Biochemist: The target is the carboxypeptidase regulatory-like domain-containing protein of Lacipirellula parvula, or possibly one domain of it.

Target: MKNLICKAPARRRTATWLIASGMLLGCGDGHPPLAPVSGVVTFGGKPVETGTIAFHQPGGRSAAGALGPGGAYKLTTFEAGDGALLGTHKVVIDAVRVSGGPPPAKSFADEIKQSQMPQTSAGPTVQRLVPENYASQTSTPLEAEVKSEDNVINFHLKK

Starting minibinder: QKRNYSKEEIKILRKYLLKKAEKFKKKPGKFKFAFFHGRLYFRITKLLENSGEEKDKRFVVEVIYRGKDESKLIEADNPEELAEKLLKEILKQ

This is the structural model for those sequences.
């Protein structure tokens, strides 16, 4: 299995300019170094079993993962489970429960119509399962350092 | 109660979801959108970007099952892929 593309697409050849640079072969993944990252998230001593976690780094591609059973997560940046870029990240965690909203429509036409309606007065209720400050890069107190090794990083969120 | 969609309805739904995904793509930076369909609540928690304008293209979408503490994460690199993954989630209902 070979990655032929390291960089910008050379496939705009239908333009006017066809340079014989057709052998753009052999570059590996073409991204900065990553390390695996996993762990668990708790709030008030209980696992946070739904929601998202993301690791943000200035100038770098963010990593993200879903929270699952036991509050477990594993980060993806480029390919499933590959982790996060090395270095220090701000960490955000966002977990909500959604309830209410319009009842299921009785016909397909009404399903599409409901899906297009603005959520002004009959929208769903969104209940936060962890404090809101964890969900924004500007307010999160969480940081993590990703080292060149398998990283297990746990977060115990406080009220 | 599972909803059975005809082949024609699936075609329409796919076009609709693609239109949604294209709309989300045009919002640069970190952007949260939400919409619902049936018992699902789709929440784009962010578009991740790494550098330049073309890096807005990665979708990270949370699918929340209404009334449950249950969700999953969908990642996609383009609107067509996102629309197909969203469609698959809808058809599982």
């Amino acid at each position: 299995m070979k990655n032929l593309i390291c960089k910008a697409p050379a496939r705009r050849r239908t333009a006017t300019w066809l340079i014989a640079s057709g052998m753009l072969l052999g570059c590996g993944d073409g991204h900065p170094p990553l390390a695996p990252v996993s762990g668990v998230v708790t709030f008030g001593g209980k696992p946070v079993e739904t929601g998202t976690i993301a690791f943000h780094q200035p100038g770098g591609r963010s990593a993200a993962g879903a929270l699952g059973p036991g509050g477990a997560y594993k980060l993806t940046t480029f390919e499933a489970g590959d982790g996060a870029l090395l270095g220090t990240h701000k960490v955000v965690i966002d977990a909500v429960r959604v309830s209410g909203g319009p009842p299921p429509a009785k016909s397909f036409a009404d399903e599409i119509k409901q899906s297009q309606m603005p959520q002004t007065s009959a929208g769903p209720t969104v209940q936060r399962l962890v404090p809101e400050n964890y969900a924004s890069q500007t307010s999160t107190p969480l940081e993590a350092e990703v080292k060149s090794e398998d990283n297990v990083i746990n977060f115990h969120l406080k009220k | 109660q599972k909803r059975n969609y005809s082949k024609e309805e699936i075609k329409i739904l796919r076009k609709y979801l693609l239109k949604k995904a294209e709309k989300f793509k045009k919002k640069p930076g970190k952007f949260k959108f939400a919409f619902f369909h049936g018992r699902l609540y789709f929440r784009i928690t962010k578009l991740l970007e790494n550098s330049g304008e073309e890096k807005d293209k990665r979708f990270v979408v949370e699918v929340i099952y209404r009334g449950k503490d249950e969700s999953k994460l969908i990642e996609a690199d383009n609107p067509e892929e996102l629309a197909e993954k969203l469609l698959k989630e809808i058809l599982k209902q």

Structural biologist: All structures and binding effects here come from computation, not measurement.

Biochemist: What does the first trial, R3S/Y5H/F36Y/D69N, do?

Structural biologist: It is predicted to be tolerated, with no real gain, so the starting design stays. The binder loses Arg3's salt bridge and Tyr5's hydrogen bond to target Glu111, and Asn69 keeps only a hydrogen bond where aspartate formed a salt bridge with target Arg97. The new Tyr36 hydrogen-bonds to target Gln119, which may offset those losses.

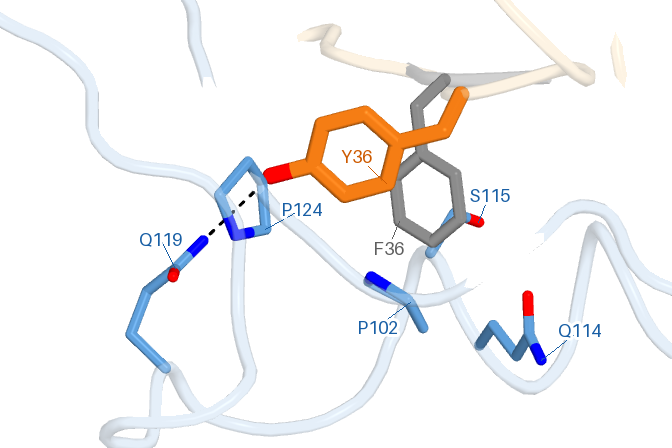
F36Y near target Pro102, Gln114, Ser115, Gln119 and Pro124, with the old side chain gray, the new one orange and target residues blue. These views use one predicted model apiece and draw its polar contacts as dashes; a bond that most other predictions lack is treated as absent in the text.

Biochemist: What about L47F?

Structural biologist: It is predicted to strengthen binding and becomes the best design so far. Leu47, in a binder loop, had no consistent contact, whereas phenylalanine lies against target Ala54, His56, Ser62 and Ala64. The larger, flat ring probably covers a patch of mostly small side chains that leucine left open.

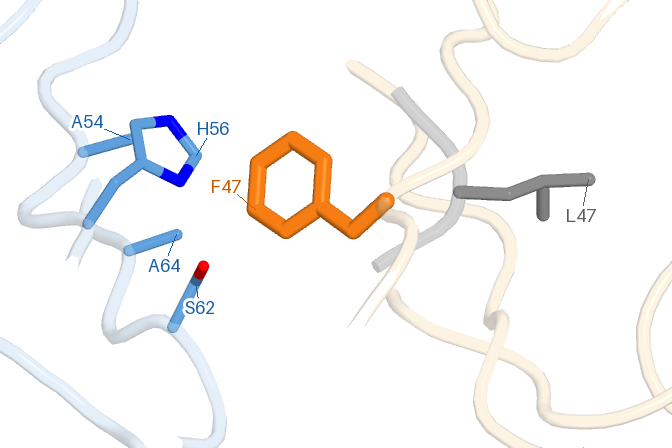
L47F with target Ala54, His56, Ser62 and Ala64.

Biochemist: And adding R3E/F36H/E49Y/I64T?

Structural biologist: That ranks far lower and is discarded. The binder shifts, Glu3 cannot replace arginine's salt bridge to target Glu111, and Tyr49 loses glutamate's hydrogen bonds to target Ser62. The more polar His36 and Thr64 also pack less, with Thr64 only grazing target Val98. Any of these could contribute.

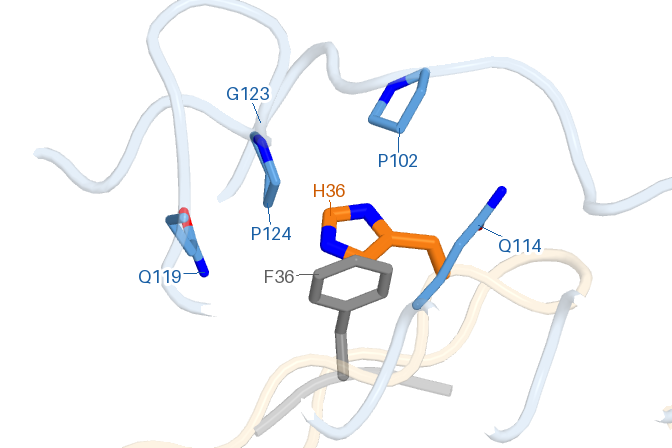
F36H in overlaid designs, with target Pro102, Gln114, Gln119, Gly123 and Pro124.

Biochemist: How does F31E fare?

Structural biologist: It is computed to be favorable and is carried forward. Neither residue at this binder loop position touches the target consistently, and although binder Phe36 gains contact with target Gly123, the contacts offer no clear explanation.

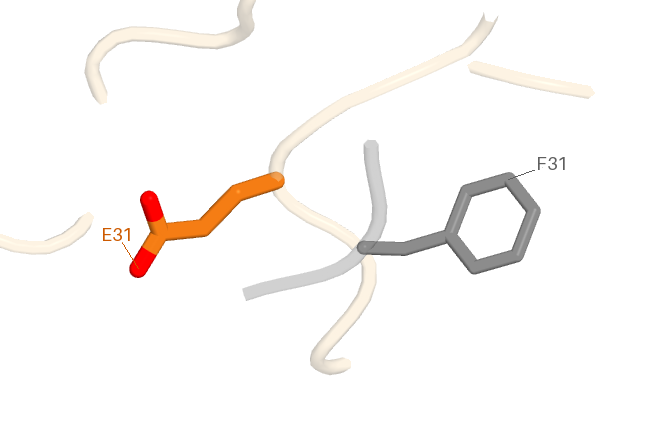
F31E, with no target residue near enough to draw.

Biochemist: Next is L13M/K32L/R66Y/K72M.

Structural biologist: This variant is predicted to bind more weakly, so we drop it. On the binder's first strand, Leu32 loses lysine's salt bridge to target Asp94, a plausible cost. Tyr66 packs along target Val98, Ser99 and Gly100 but loses arginine's hydrogen bond to the Pro102 backbone. Met13 still touches target Phe108, and binder position 72 stays out of contact.

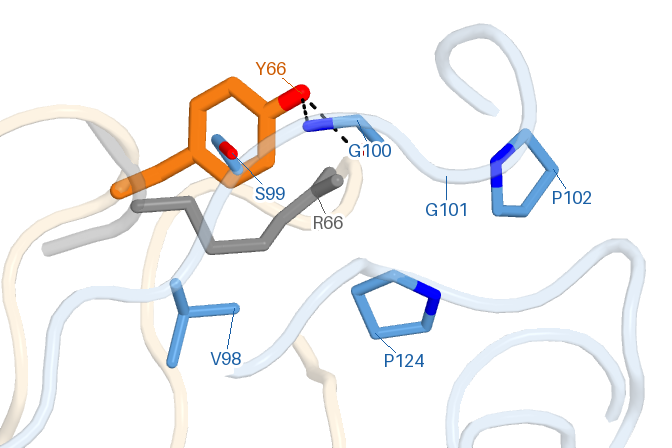
R66Y with target Val98 through Pro102, and Pro124.

Biochemist: What happens with H37F alone?

Structural biologist: It is predicted to be very damaging and is not kept. His37, on the binder's first strand, rested against target Glu111. Putting a nonpolar ring beside that carboxylate may be costly in this design, but the variant cannot be placed reliably, so its contacts are unknown.

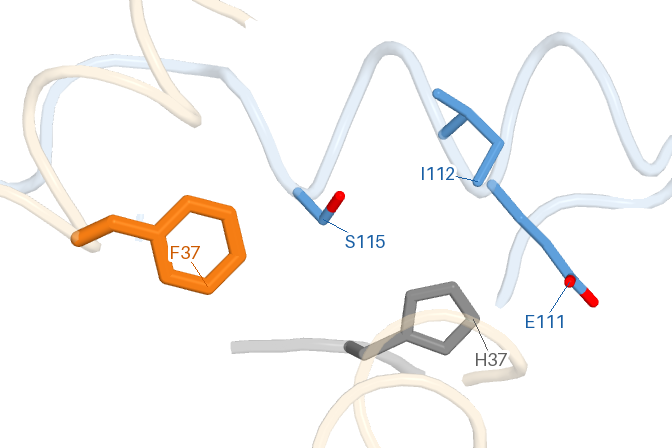
H37F overlaid on the earlier design's pose, with target Glu111, Ile112 and Ser115.

Biochemist: And Y16H/H37F/D56K?

Structural biologist: This also ranks far lower and is set aside. Tyr16, in the binder's first helix, lay against target Ile112, Ser115 and Gln116, while binder Asp56 had no stable contact. Again no trustworthy pose emerges, and H37F alone was enough for that.

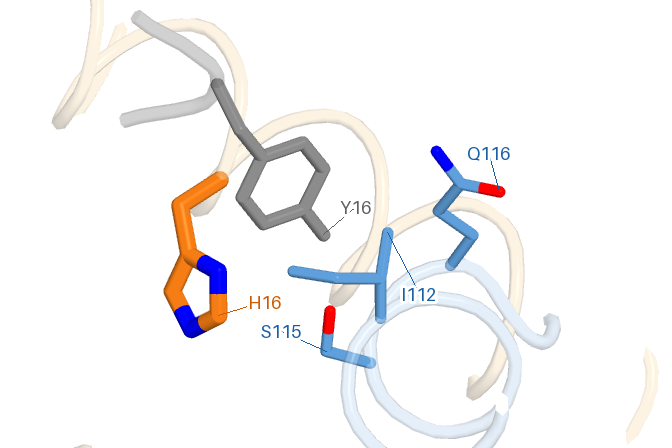
Y16H overlaid on the earlier design's pose, with target Ile112, Ser115 and Gln116.

Biochemist: What does K32R/S51D/R66Y give?

Structural biologist: It is predicted to be advantageous and becomes the best design so far. Arg32 retains the salt bridge to target Asp94, and its broad guanidinium group adds a hydrogen bond to the target's Ala135 backbone. Tyr66 trades arginine's hydrogen bonds for packing along target Val98 through Gly101, while Asp51 gives up serine's contact with target Gly59. R66Y also appeared in a weaker-ranked variant with Leu32, which suggests position 32 matters without isolating it.

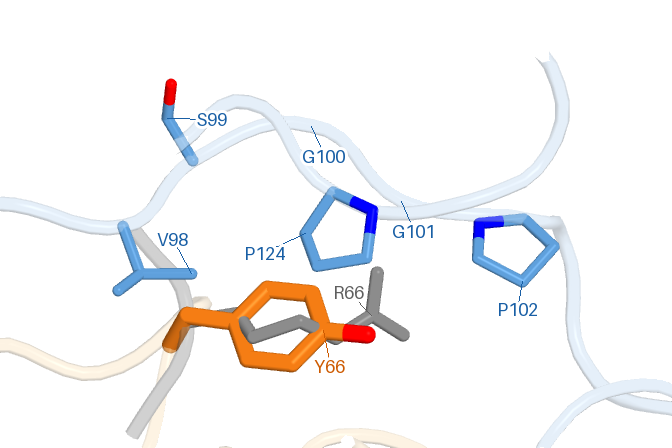
R66Y beside target Val98 through Pro102, and Pro124.

Biochemist: From there, how does Y16H/R43N/Y66L compare?

Structural biologist: It ranks about level and is not adopted. His16 keeps tyrosine's packing on target Ile112 and Gln116 and hydrogen-bonds to Ser115. Asn43 replaces a salt bridge to target Asp94 with a hydrogen bond, but also removes a positive charge near target Arg128, so the effects may cancel. Leu66 touches only target Val98, suggesting tyrosine's wider coverage is dispensable here.

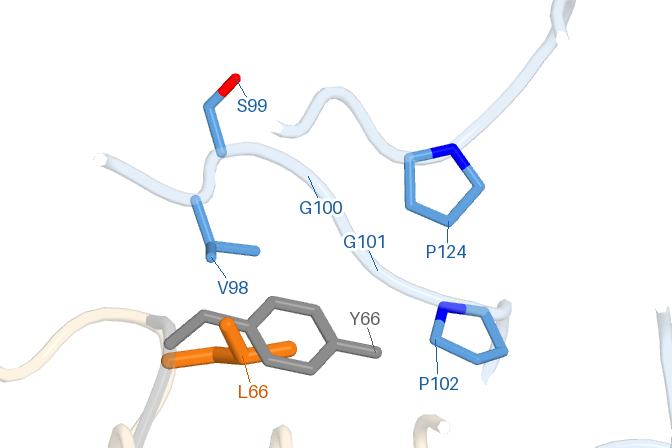
Y66L with target Val98 through Pro102, and Pro124.

Biochemist: What about H37F/R43N/E49Q?

Structural biologist: It is computed to be strongly unfavorable and is dropped. His37 was hydrogen-bonding to target Glu111 and Ser115, which phenylalanine cannot do. Arg43 paired with target Asp94, and Glu49 bonded to the target's Gly59 backbone. With no dependable pose to inspect, H37F is my main suspect, given its earlier result alone.

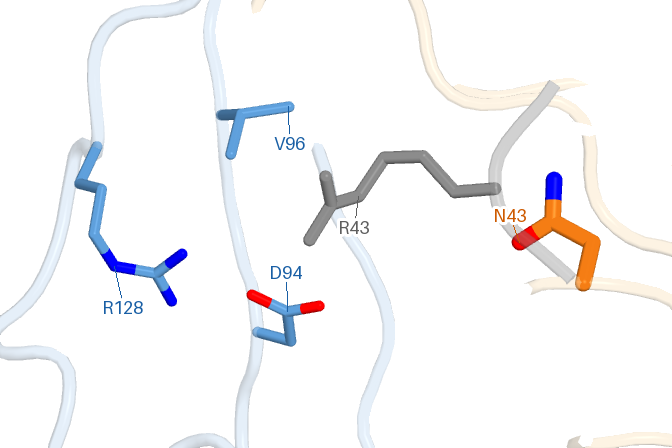
R43N overlaid on the earlier design's pose, with target Asp94, Val96 and Arg128.

Biochemist: And L48P?

Structural biologist: It is predicted to weaken binding, so Leu48 stays. That binder loop residue made a backbone hydrogen bond to target Gln137, whereas proline just brushes target Ser62. Proline lacks a backbone NH and restricts the chain's shape, either of which could disturb the loop's fit.

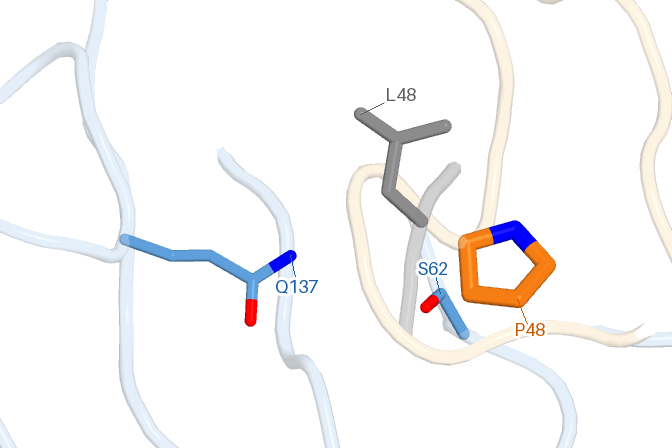
L48P with target Ser62 and Gln137.

Biochemist: How does Y16H/F47Y/L48R/E49W do?

Structural biologist: It ranks lower and is not kept. Tyr47 preserves phenylalanine's packing on target His56 and Ser62, and His16 still lies on the target helix. Arg48 and Trp49 make no lasting contacts, losing the hydrogen bonds to target Gln137 and Gly59. A looser loop may be responsible, though no mutation is isolated.

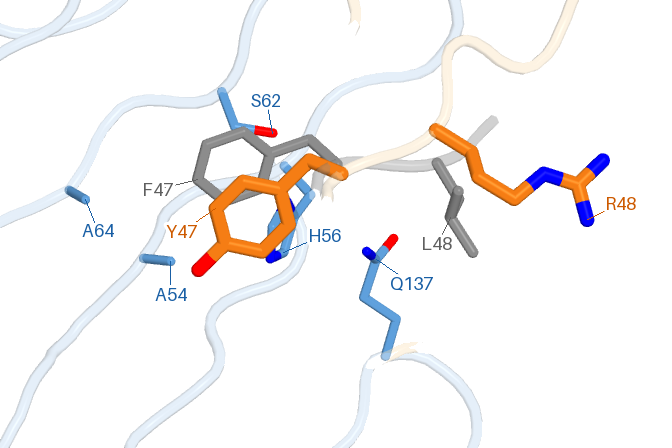
F47Y and L48R with target Ala54, His56, Ser62, Ala64 and Gln137.

Biochemist: What is the effect of Y5F?

Structural biologist: Binding is predicted to be much weaker, so Tyr5 stays. The ring, near the binder's N-terminus, still packs on target Phe108, but without the hydroxyl it loses the hydrogen bond to target Glu111. The pose moves, and Arg3's salt bridge to Glu111 goes too. The hydroxyl seems to anchor this design, although the first trial lost the same bond with no net cost.

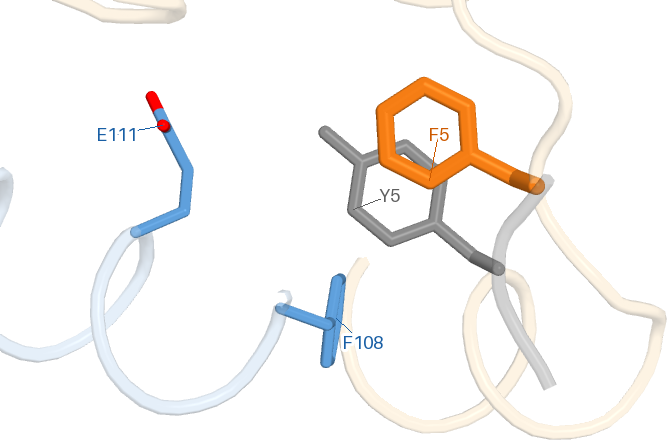
Y5F with target Phe108 and Glu111.

Biochemist: And E9L/I12V/K20W/R32V?

Structural biologist: That is predicted to be severely damaging and is discarded. In the binder's first helix, Leu9 keeps contact with target Phe108, the shorter Val12 loses it, and Trp20 finds no partner where lysine grazed target Ser115. Val32 gives up arginine's bonds to target Asp94 and Ala135, and the binder shifts. Removing that positive charge again accompanies a decline, though other mutations may share the blame.

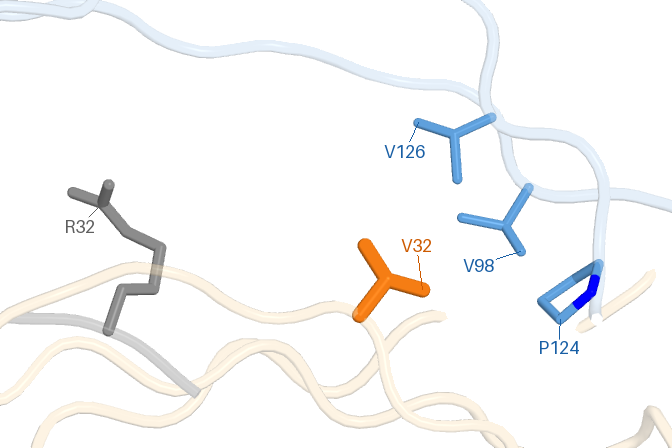
R32V in overlaid designs, with target Val98, Pro124 and Val126.

Biochemist: What comes of Y16H/H37F/G67D/E75L?

Structural biologist: It is predicted to bind more tightly and becomes the best design so far. Phe37 gives up histidine's hydrogen bonds but packs against target Glu111, Ile112 and Ser115, while His16 hydrogen-bonds to Ser115. Leu75 rests on target Thr76, which glutamate only skimmed, and Asp67, like glycine, has no regular contact.

His16 might supply a polar partner that Phe37 cannot. Yet that pair ranked far lower with D56K in an earlier design, so the wider context seems to matter, and no single mutation earns the credit.

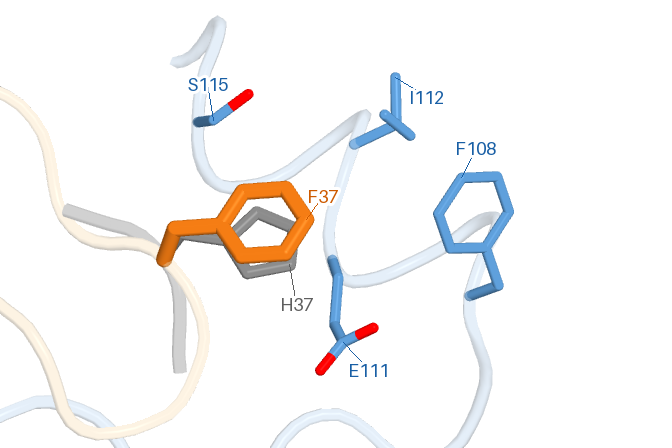
H37F with target Phe108, Glu111, Ile112 and Ser115.

Biochemist: What does L48R do on its own?

Structural biologist: It is computed to be roughly neutral, so leucine stays. Arg48 loses the backbone hydrogen bond to target Gln137 and only skims target His56. That bond looks expendable here, so proline's earlier cost may have come from its rigidity.

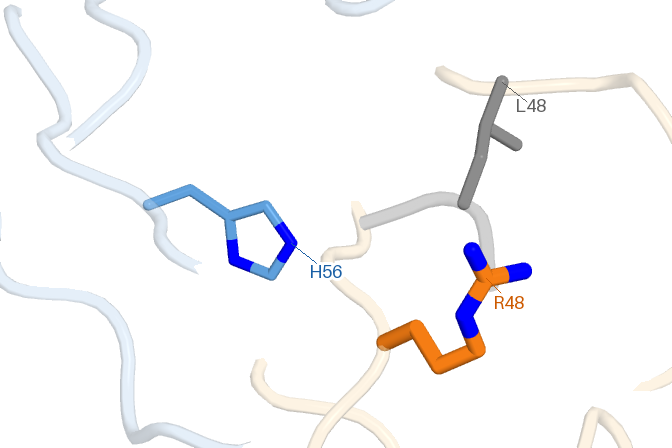
L48R in overlaid designs, with target His56.

Biochemist: And R58M?

Structural biologist: It is predicted to be tolerated without improvement and is not adopted. In this binder loop, Arg58 hydrogen-bonded to the backbone of target Ser62 and Thr77 but sat near the like-charged target Arg61. Methionine loses both the bonds and the repulsion while packing on target Arg61, Ser62 and Ala63, apparently an even trade.

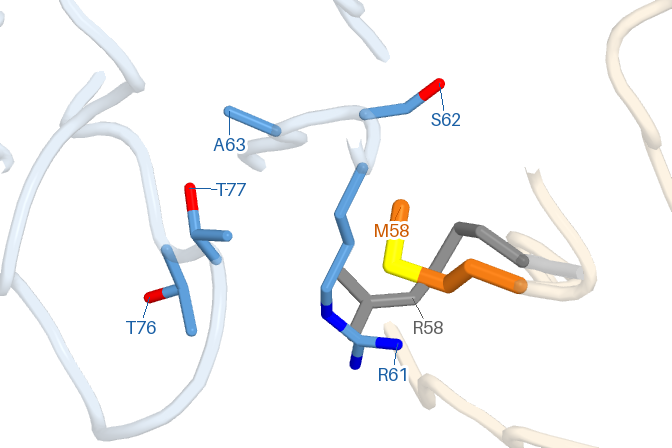
R58M with target Arg61, Ser62, Ala63, Thr76 and Thr77.

Biochemist: Which design is best overall?

Structural biologist: The one carrying Y16H/F31E/K32R/H37F/L47F/S51D/R66Y/G67D/E75L. It ranks far above the start, with a confidently predicted interface.

Final minibinder: QKRNYSKEEIKILRKHLLKKAEKFKKKPGKERFAFFFGRLYFRITKFLENDGEEKDKRFVVEVIYYDKDESKLILADNPEELAEKLLKEILKQ

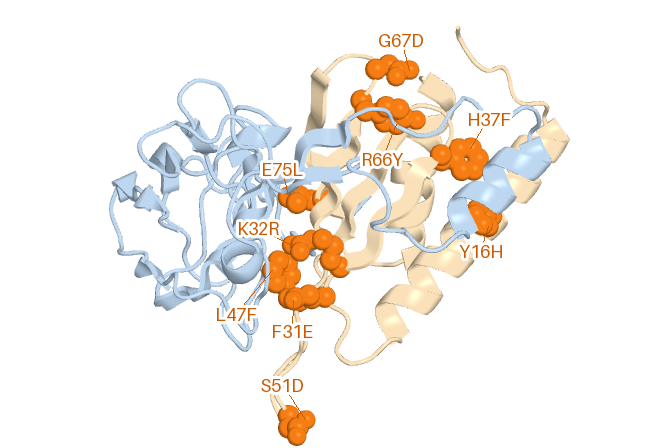
The final complex, with the target pale blue, the binder pale orange and side chains that differ from the start as orange spheres.

Biochemist: So what does this target want from a binder?

Structural biologist: The predictions favor packing on several patches, supported by polar anchors. Along the target helix, binder Tyr5, Ile12 and Leu13 cover Phe108, with Tyr5's hydroxyl and Arg3 engaging Glu111. Binder His16 and Phe37 meet target Ile112 and Ser115.

On the target's strands, they favor a positive side chain at binder position 32 facing Asp94, and an aromatic ring at 47 over Ala54, His56 and Ser62. Binder Phe36, Tyr41, Ile64 and Tyr66 give hydrophobic cover to target Val98. Glutamate is favored over phenylalanine at binder position 31, and in the final model it hydrogen-bonds to target Ser136 and Gln137. Binder positions 43, 58 and 66 appear more forgiving.

The predictions argue against phenylalanine at binder position 5, proline at 48 and, less certainly, nonpolar residues at 32. They also disfavor introducing Phe37 alone, since it ranks well only alongside His16, Asp67 and Leu75.